# Substitutions in a nanobody modelled against a YcaO domain protein

The target is a YcaO domain-containing protein from Amycolatopsis, possibly a single domain of it.

Target sequence: MYMTTVALAATEGAPQRRLDSNLVVDLLWALAAPELGIQHLRVVTGPGRIRLVVFSVAADARSGALAGKSLCENAIRSAPQLRGWYVEPGAADRPVARSD

Starting nanobody, numbered sequentially along the chain: EVQLQASGGGLVQPGGSLRLSCAASGITLSNALSSWYRQAPGKQREVVATISKGGYTDYQDSVEGRFTISRDMAKNTVYLQMNSLKPEDTAVYFCNALYYPRGIRDYWGQGTQVTVSS

This is the structural model for those sequences.
Amino acid sequence: MYMTTVALAATEGAPQRRLDSNLVVDLLWALAAPELGIQHLRVVTGPGRIRLVVFSVAADARSGALAGKSLCENAIRSAPQLRGWYVEPGAADRPVARSD
Amino acid sequence: EVQLQASGGGLVQPGGSLRLSCAASGITLSNALSSWYRQAPGKQREVVATISKGGYTDYQDSVEGRFTISRDMAKNTVYLQMNSLKPEDTAVYFCNALYYPRGIRDYWGQGTQVTVSS
């Protein structure tokens, strides 16, 4: 199992709201395709910012990082609650060590 | 077949109240993220209130403190209680349920007109 981090930010033209972290978790689970292998999500929110930790079953750390990025890109496209948000560059590019 | 039946709109004076209802069939709202949207003439449809599967809520800034989203799981119905209504709340209101077991699928109810005027 791989642990990766993804950061989302609201663009300058969008409201810099703090979304409820549990609402974001529920939204992401509603949008998580099974083939992404996502097992756990942890979310911390701030004004115009979302940081999430994604735990996934993947062939390698790069595949795990791509799963987290793919989930977030899909959420931005699909959920009006995230209109005007984006995945911050570099947050999903850095693999992290296995969690166990 | 999935259906969302929105009702409860009407004409009301400023400062008044309305309660919108959205009854669902074909899906169980306990497994959905439910939202109310509104669309004023000449404007884009915007999300007003959201209640997640776990019961967590989020509101548009302009309605927070005045509007309350809620659910009755026994009736499979989501509500929007609208208090202290203002002319700028005039719009067609739509309910939406986001349900994603195998892909992105959301469901929309028919609109219900809310008009706030003196």
């Amino acid at each position: 199992m791989y642990m990766t981090t993804v950061a989302l930010a609201a663009t300058e033209g969008a409201p810099q709201r703090r979304l409820d972290s549990n609402l974001v978790v529920d939204l992401l689970w509603a949008l998580a395709a099974p083939e992404l292998g996502i097992q756990h999500l942890r979310v911390v929110t701030g004004p115009g910012r979302i940081r999430l930790v994604v735990f996934s079953v993947a062939a390698d750390a790069r595949s795990g990082a791509l799963a987290g990025k793919s989930l977030c890109e899909n959420a931005i496209r699909s959920a009006p609650q995230l209109r005007g948000w984006y995945v911050e560059p570099g947050a999903a590019d850095r693999p992290v060590a296995r969690s166990d | 077949e999935v259906q969302l039946q929105a009702s409860g709109g009407g004409l009301v004076q400023p400062g008044g109240s309305l309660r919108l209802s959205c009854a669902a069939s074909g899906i169980t709202l306990s497994n959905a993220l439910s939202s109310w949207y509104r669309q004023a003439p000449g404007k884009q449809r915007e999300v007003v209130a959201t209640i997640s599967k776990g019961g967590y809520t989020d509101y548009q800034d302009s309605v927070e403190g005045r509007f309350t989203i809620s659910r009755d799981m026994a009736k499979n119905t989501v509500y929007l209680q609208m208090n202290s209504l203002k002319p700028e709340d005039t719009a067609v209101y739509f309910c939406n349920a986001l349900y994603y077991p195998r892909g992105i699928r959301d469901y929309w109810g028919q609109g219900t007109q809310v008009t706030v005027s003196s």

Every structure and every effect on binding here is a computational prediction, not a measurement.

## L33I

L33I, in the binder's CDR1, underperforms the starting design in silico. Isoleucine moves the side-chain branch closer to the backbone, but neither sequence docks convincingly, so contacts cannot explain the loss. The starting design remains the baseline.

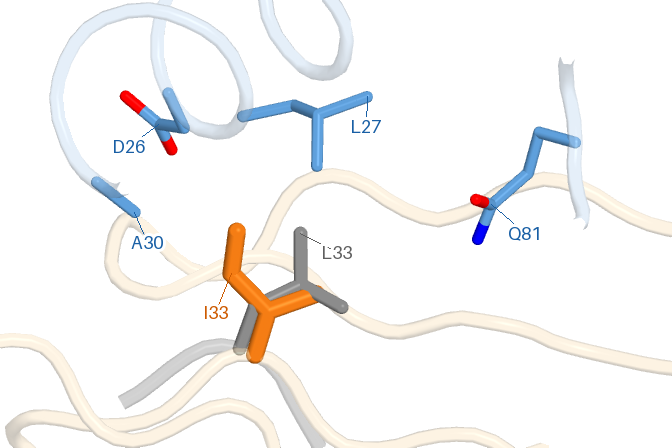
L33I near target D26, L27, A30 and Q81, with the old side chain gray, the new one orange and target residues blue. These views use one predicted model apiece and draw its polar contacts as dashes; some don't hold up in repeat predictions, and the text doesn't count them.

## S52R

S52R, in CDR2, is a predicted loss. A long cation replaces a small hydroxyl side chain, and the binder's placement stays uncertain.

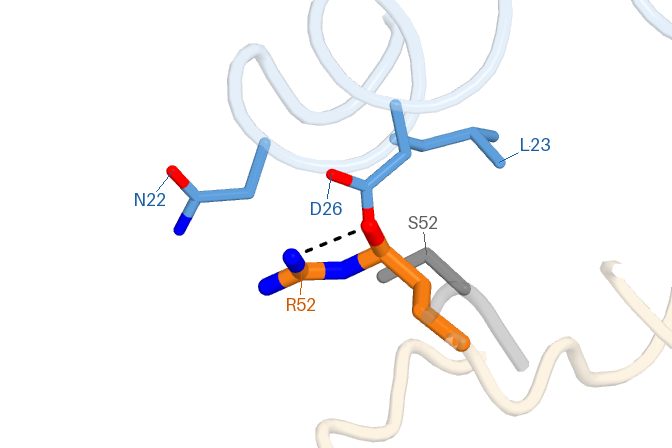
S52R with target N22, L23 and D26.

## Y56D

Y56D is predicted to be harmful. It trades a CDR2 aromatic ring for a short acid, without producing a pose reliable enough to interpret.

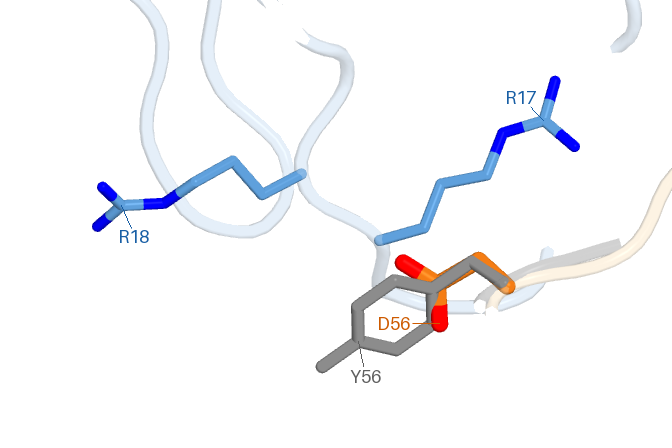
Y56D with target R17 and R18, the old binder laid onto the new pose.

## S52Y + P101Y

This pair underperforms in silico. It adds rings to CDR2 and CDR3 and removes a proline's backbone constraint. Docking remains unresolved, and neither substitution can be singled out.

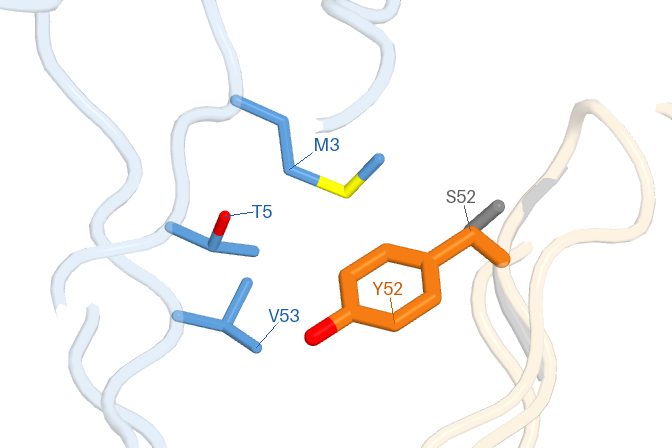
S52Y with target M3, T5 and V53, the old binder superposed on the new pose.

## T50R + G54Q

T50R + G54Q gives a predicted loss. Both put longer polar side chains in CDR2, but no dependable interface emerges to show why that hurts.

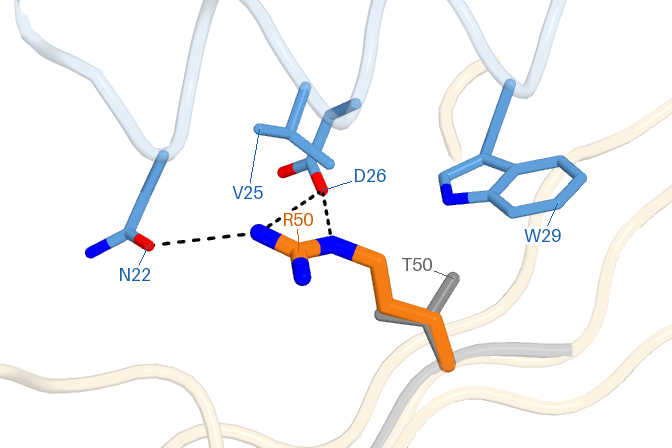
T50R with target N22, V25, D26 and W29, the old binder laid onto the new pose.

## S52I + L98F

Together these substitutions are predicted to be harmful. The added hydrophobic bulk in CDR2 and CDR3 leaves the binder's position as doubtful as before.

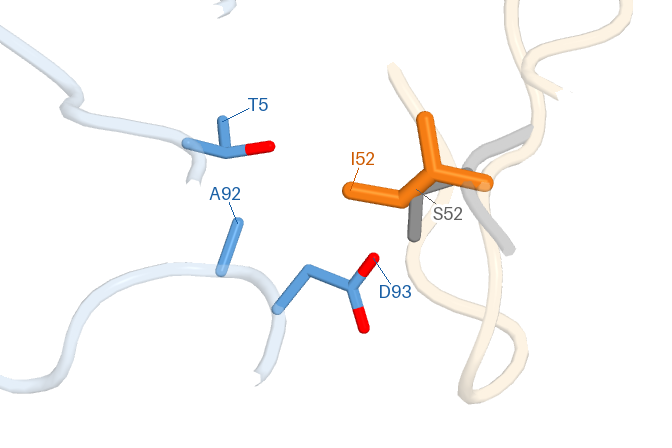
S52I with target T5, A92 and D93, the old binder superposed on the new pose.

## Y56R

Y56R underperforms in silico, again without a trustworthy pose. Neither charge improves on tyrosine here, and the baseline is still the starting sequence.

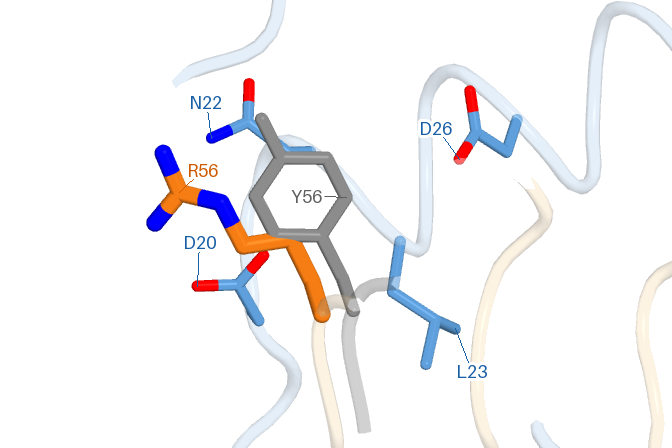
Y56R with target D20, N22, L23 and D26.

## I104Q

I104Q, in CDR3, brings a large predicted gain and becomes the baseline. The binder now settles into a defined pose, although Q104 itself only grazes target A30, L31 and A33. Such light contact hardly explains the effect. A polar side chain may simply suit this peripheral position better than isoleucine, or favor a different loop conformation.

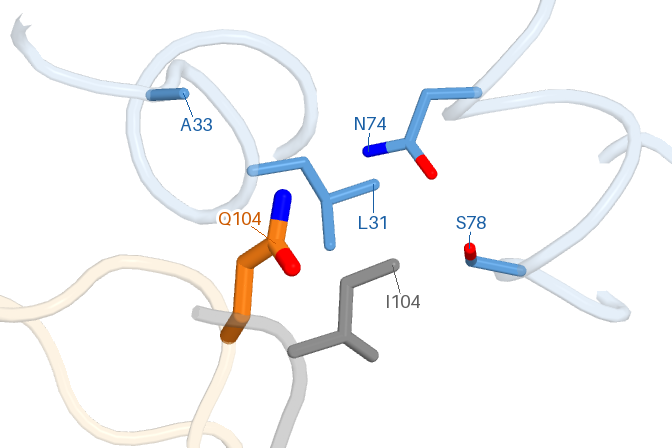
I104Q with target L31, A33, N74 and S78.

## S52G

S52G is a large predicted loss. In the baseline, binder S52 lies against target L23 and D26 and hydrogen-bonds to D26. Glycine removes the hydroxyl and loosens the backbone, and the pose becomes uncertain, suggesting that this small polar contact helps hold CDR2 on the target helix.

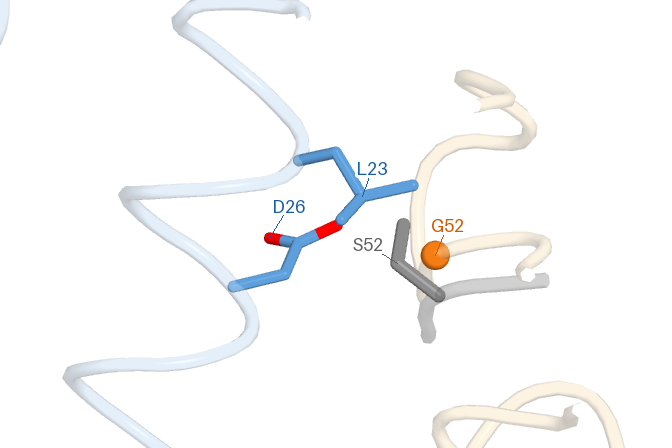
S52G with target L23 and D26.

## T50Q + G103V

This variant underperforms badly in silico and loses the defined pose. Binder T50 touches and hydrogen-bonds to target Q81 in the baseline, while G103 just brushes target A30 and L31. Glutamine may be too long to keep that bond, or valine may strain CDR3; the pair cannot separate these possibilities.

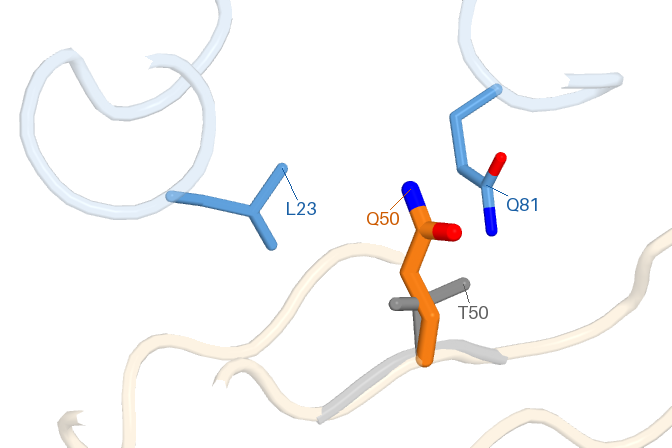
T50Q with target L23 and Q81, the variant laid onto the baseline's pose.

## S35A

S35A is predicted to be very harmful. The baseline's CDR1 serine hydrogen-bonds to target Q81, and alanine differs only in lacking the hydroxyl. The binder no longer docks reliably, which points to a need for polar partners around Q81.

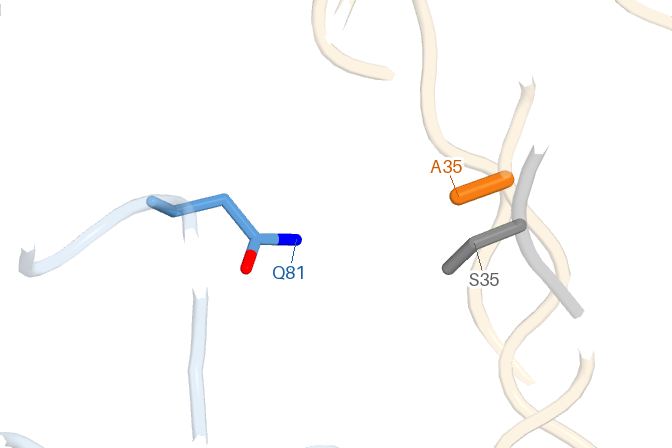
S35A with target Q81.

## S52H

A large predicted loss follows S52H, and the pose dissolves. Histidine can hydrogen-bond, but its ring probably cannot reproduce serine's close fit against target L23 and D26. With glycine also unfavorable, both size and hydroxyl seem to matter.

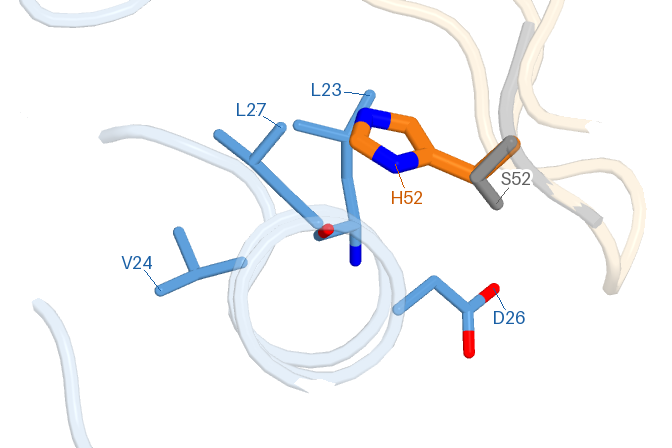
S52H with target L23, V24, D26 and L27, the variant superposed on the baseline's pose.

## A32V + L33I

This CDR1 pair strongly underperforms in silico, leaving no credible pose. In the baseline, binder A32 has no consistent target contact, while L33 rests on target L27. Two adjacent β-branched residues could distort the loop or spoil that hydrophobic fit. L33I also underperforms alone in the starting sequence, but A32V may contribute here.

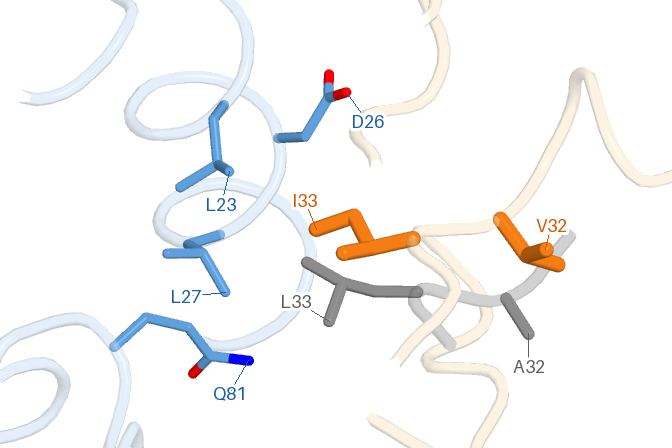
A32V + L33I with target L23, D26, L27 and Q81.

## T28S + D58S

T28S + D58S yields a large predicted gain, and both substitutions join I104Q in the baseline. CDR1 position 28 makes no lasting target contact with either residue. In CDR2, D58 forms a salt bridge with target R17, whereas S58 hydrogen-bonds to target Q16; both touch L23. Binder D61 also gains a backbone-to-backbone hydrogen bond with target P15.

The small neutral serine may let the target's P15–R17 loop settle against the binder's framework. That makes D58S the likelier cause, though it is not tested alone.

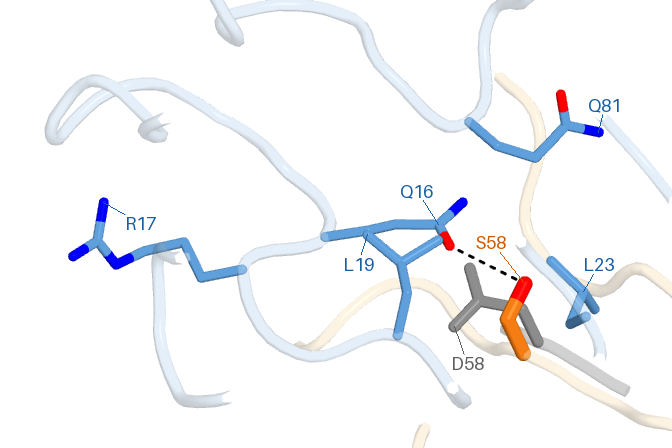
D58S with target Q16, R17, L19, L23 and Q81.

## S58Y + L98F

This pair is predicted to be harmless but no improvement, so the baseline stands. Y58 gives up serine's bond to target Q16 and lies against L19, L23 and Q81. In CDR3, F98 contacts target A30 just as leucine does.

Binder D61 picks up contact with target P15, and both D61 and E64 form salt bridges with R17. Meanwhile, binder T50 and S52 lose touch with L23, and S35 loses its bond to Q81. The new contacts appear to offset the lost ones, so that S35 bond is not indispensable in every setting.

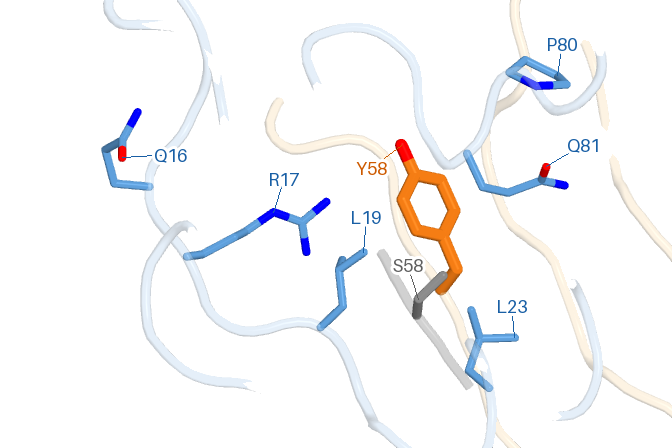
S58Y with target Q16, R17, L19, L23, P80 and Q81.

## R102D

R102D produces a large predicted loss. The CDR3 arginine leans on target P34, while the shorter, oppositely charged aspartate finds no stable partner. The effects reach across the interface: binder T50 loses target L23, S58 its bond to Q16, and D61 its backbone bond to P15.

D61 and E64 gain salt bridges with target R17, without rescuing the variant. One reading is that the charge reversal shifts the whole binder away from its better hydrogen-bonding arrangement.

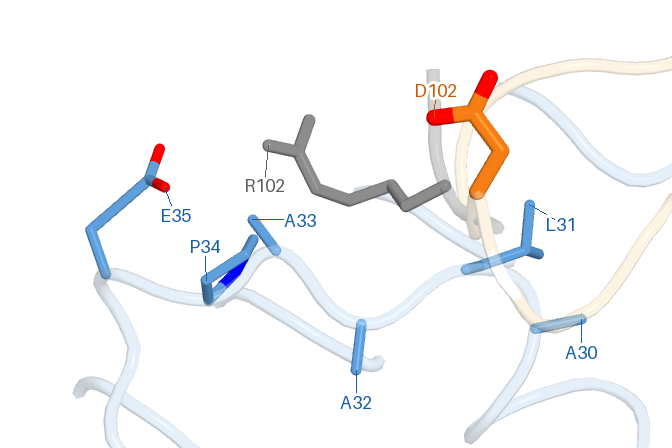
R102D with target A30, L31, A32, A33, P34 and E35.

## Q104R

Q104R outperforms the baseline in silico and is carried forward. Q104 has no persistent target contact in that baseline, whereas arginine reaches target L31. Farther away, binder D61 gains a hydrogen bond to the backbone of target R17. Arginine's long aliphatic stem may supply packing while its charged tip stays solvated, which would fit both glutamine and arginine improving on isoleucine.

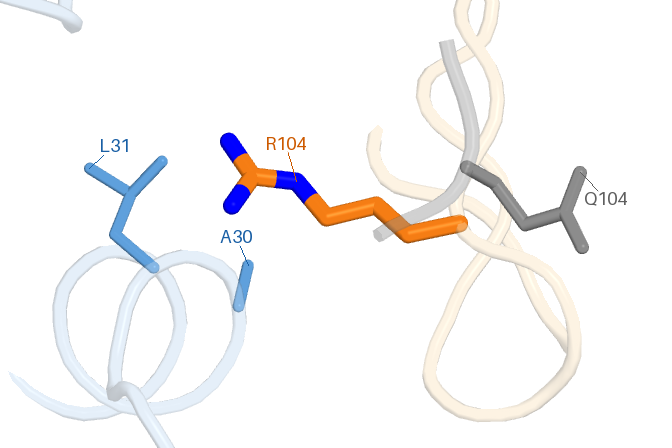
Q104R with target A30 and L31.

## Y56W + S58G

Y56W + S58G is predicted to be strongly harmful, and the docking becomes unreliable. In the baseline, binder Y56 covers target D20, N22 and L23, while S58 bonds to Q16 and touches L23. The larger indole may fit poorly, and glycine removes the side chain making that bond. Either could be responsible, and neither is kept.

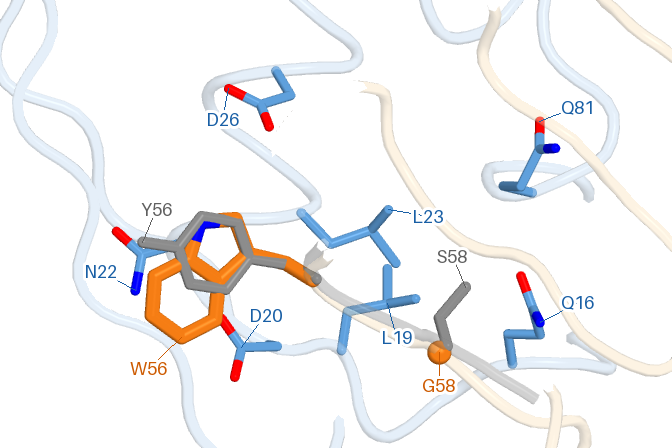
Y56W + S58G with target Q16, L19, D20, N22, L23, D26 and Q81.

## What this target wants from a binder

The best design carries T28S + D58S + I104R. It has a confidently modelled interface and far outperforms the starting nanobody in silico.

Final sequence: EVQLQASGGGLVQPGGSLRLSCAASGISLSNALSSWYRQAPGKQREVVATISKGGYTSYQDSVEGRFTISRDMAKNTVYLQMNSLKPEDTAVYFCNALYYPRGRRDYWGQGTQVTVSS

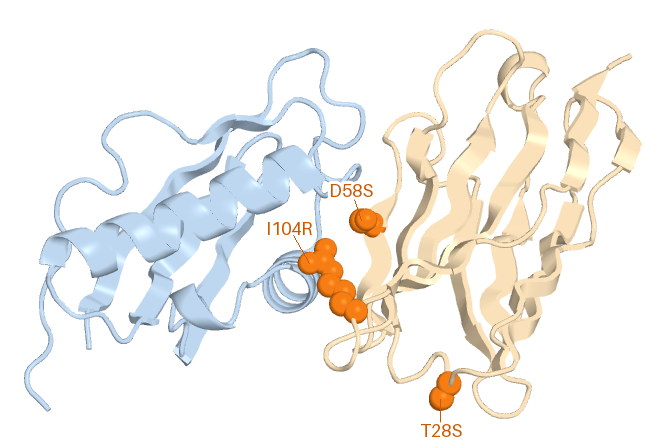
The final complex, with the target pale blue, the binder pale orange and side chains that differ from the start as orange spheres.

The predictions favor small hydroxyl side chains at the polar contacts: binder S35 and T50 for target Q81, and S52 for target D26, which also bonds to the backbone of binder G54. Hydrophobic and aromatic contacts follow the target helix, with binder Y56 over D20, N22 and L23, L33 against L27, and Y100 against W29 and A30.

At binder position 58 they favor serine, bonding to target Q16, over aspartate, although tyrosine is tolerated; both comparisons involve a second substitution. The framework contributes too. Binder Y37 and V47 meet target P80, and Q60 and D61 hold the P15–R17 loop, largely through its backbone. In CDR3, the preference is for a long polar residue at 104, with arginine the best tried, and for keeping R102.

The predictions argue against enlarging or removing the side chain at binder position 52, dropping the hydroxyl at 35, placing isoleucine at 33 and making 102 acidic. Charge at 56 also fares poorly, though only tested without a defined pose. Salt bridges to target R17 are a poor guide, since the predicted gains coincide instead with hydrogen bonds to that loop's backbone.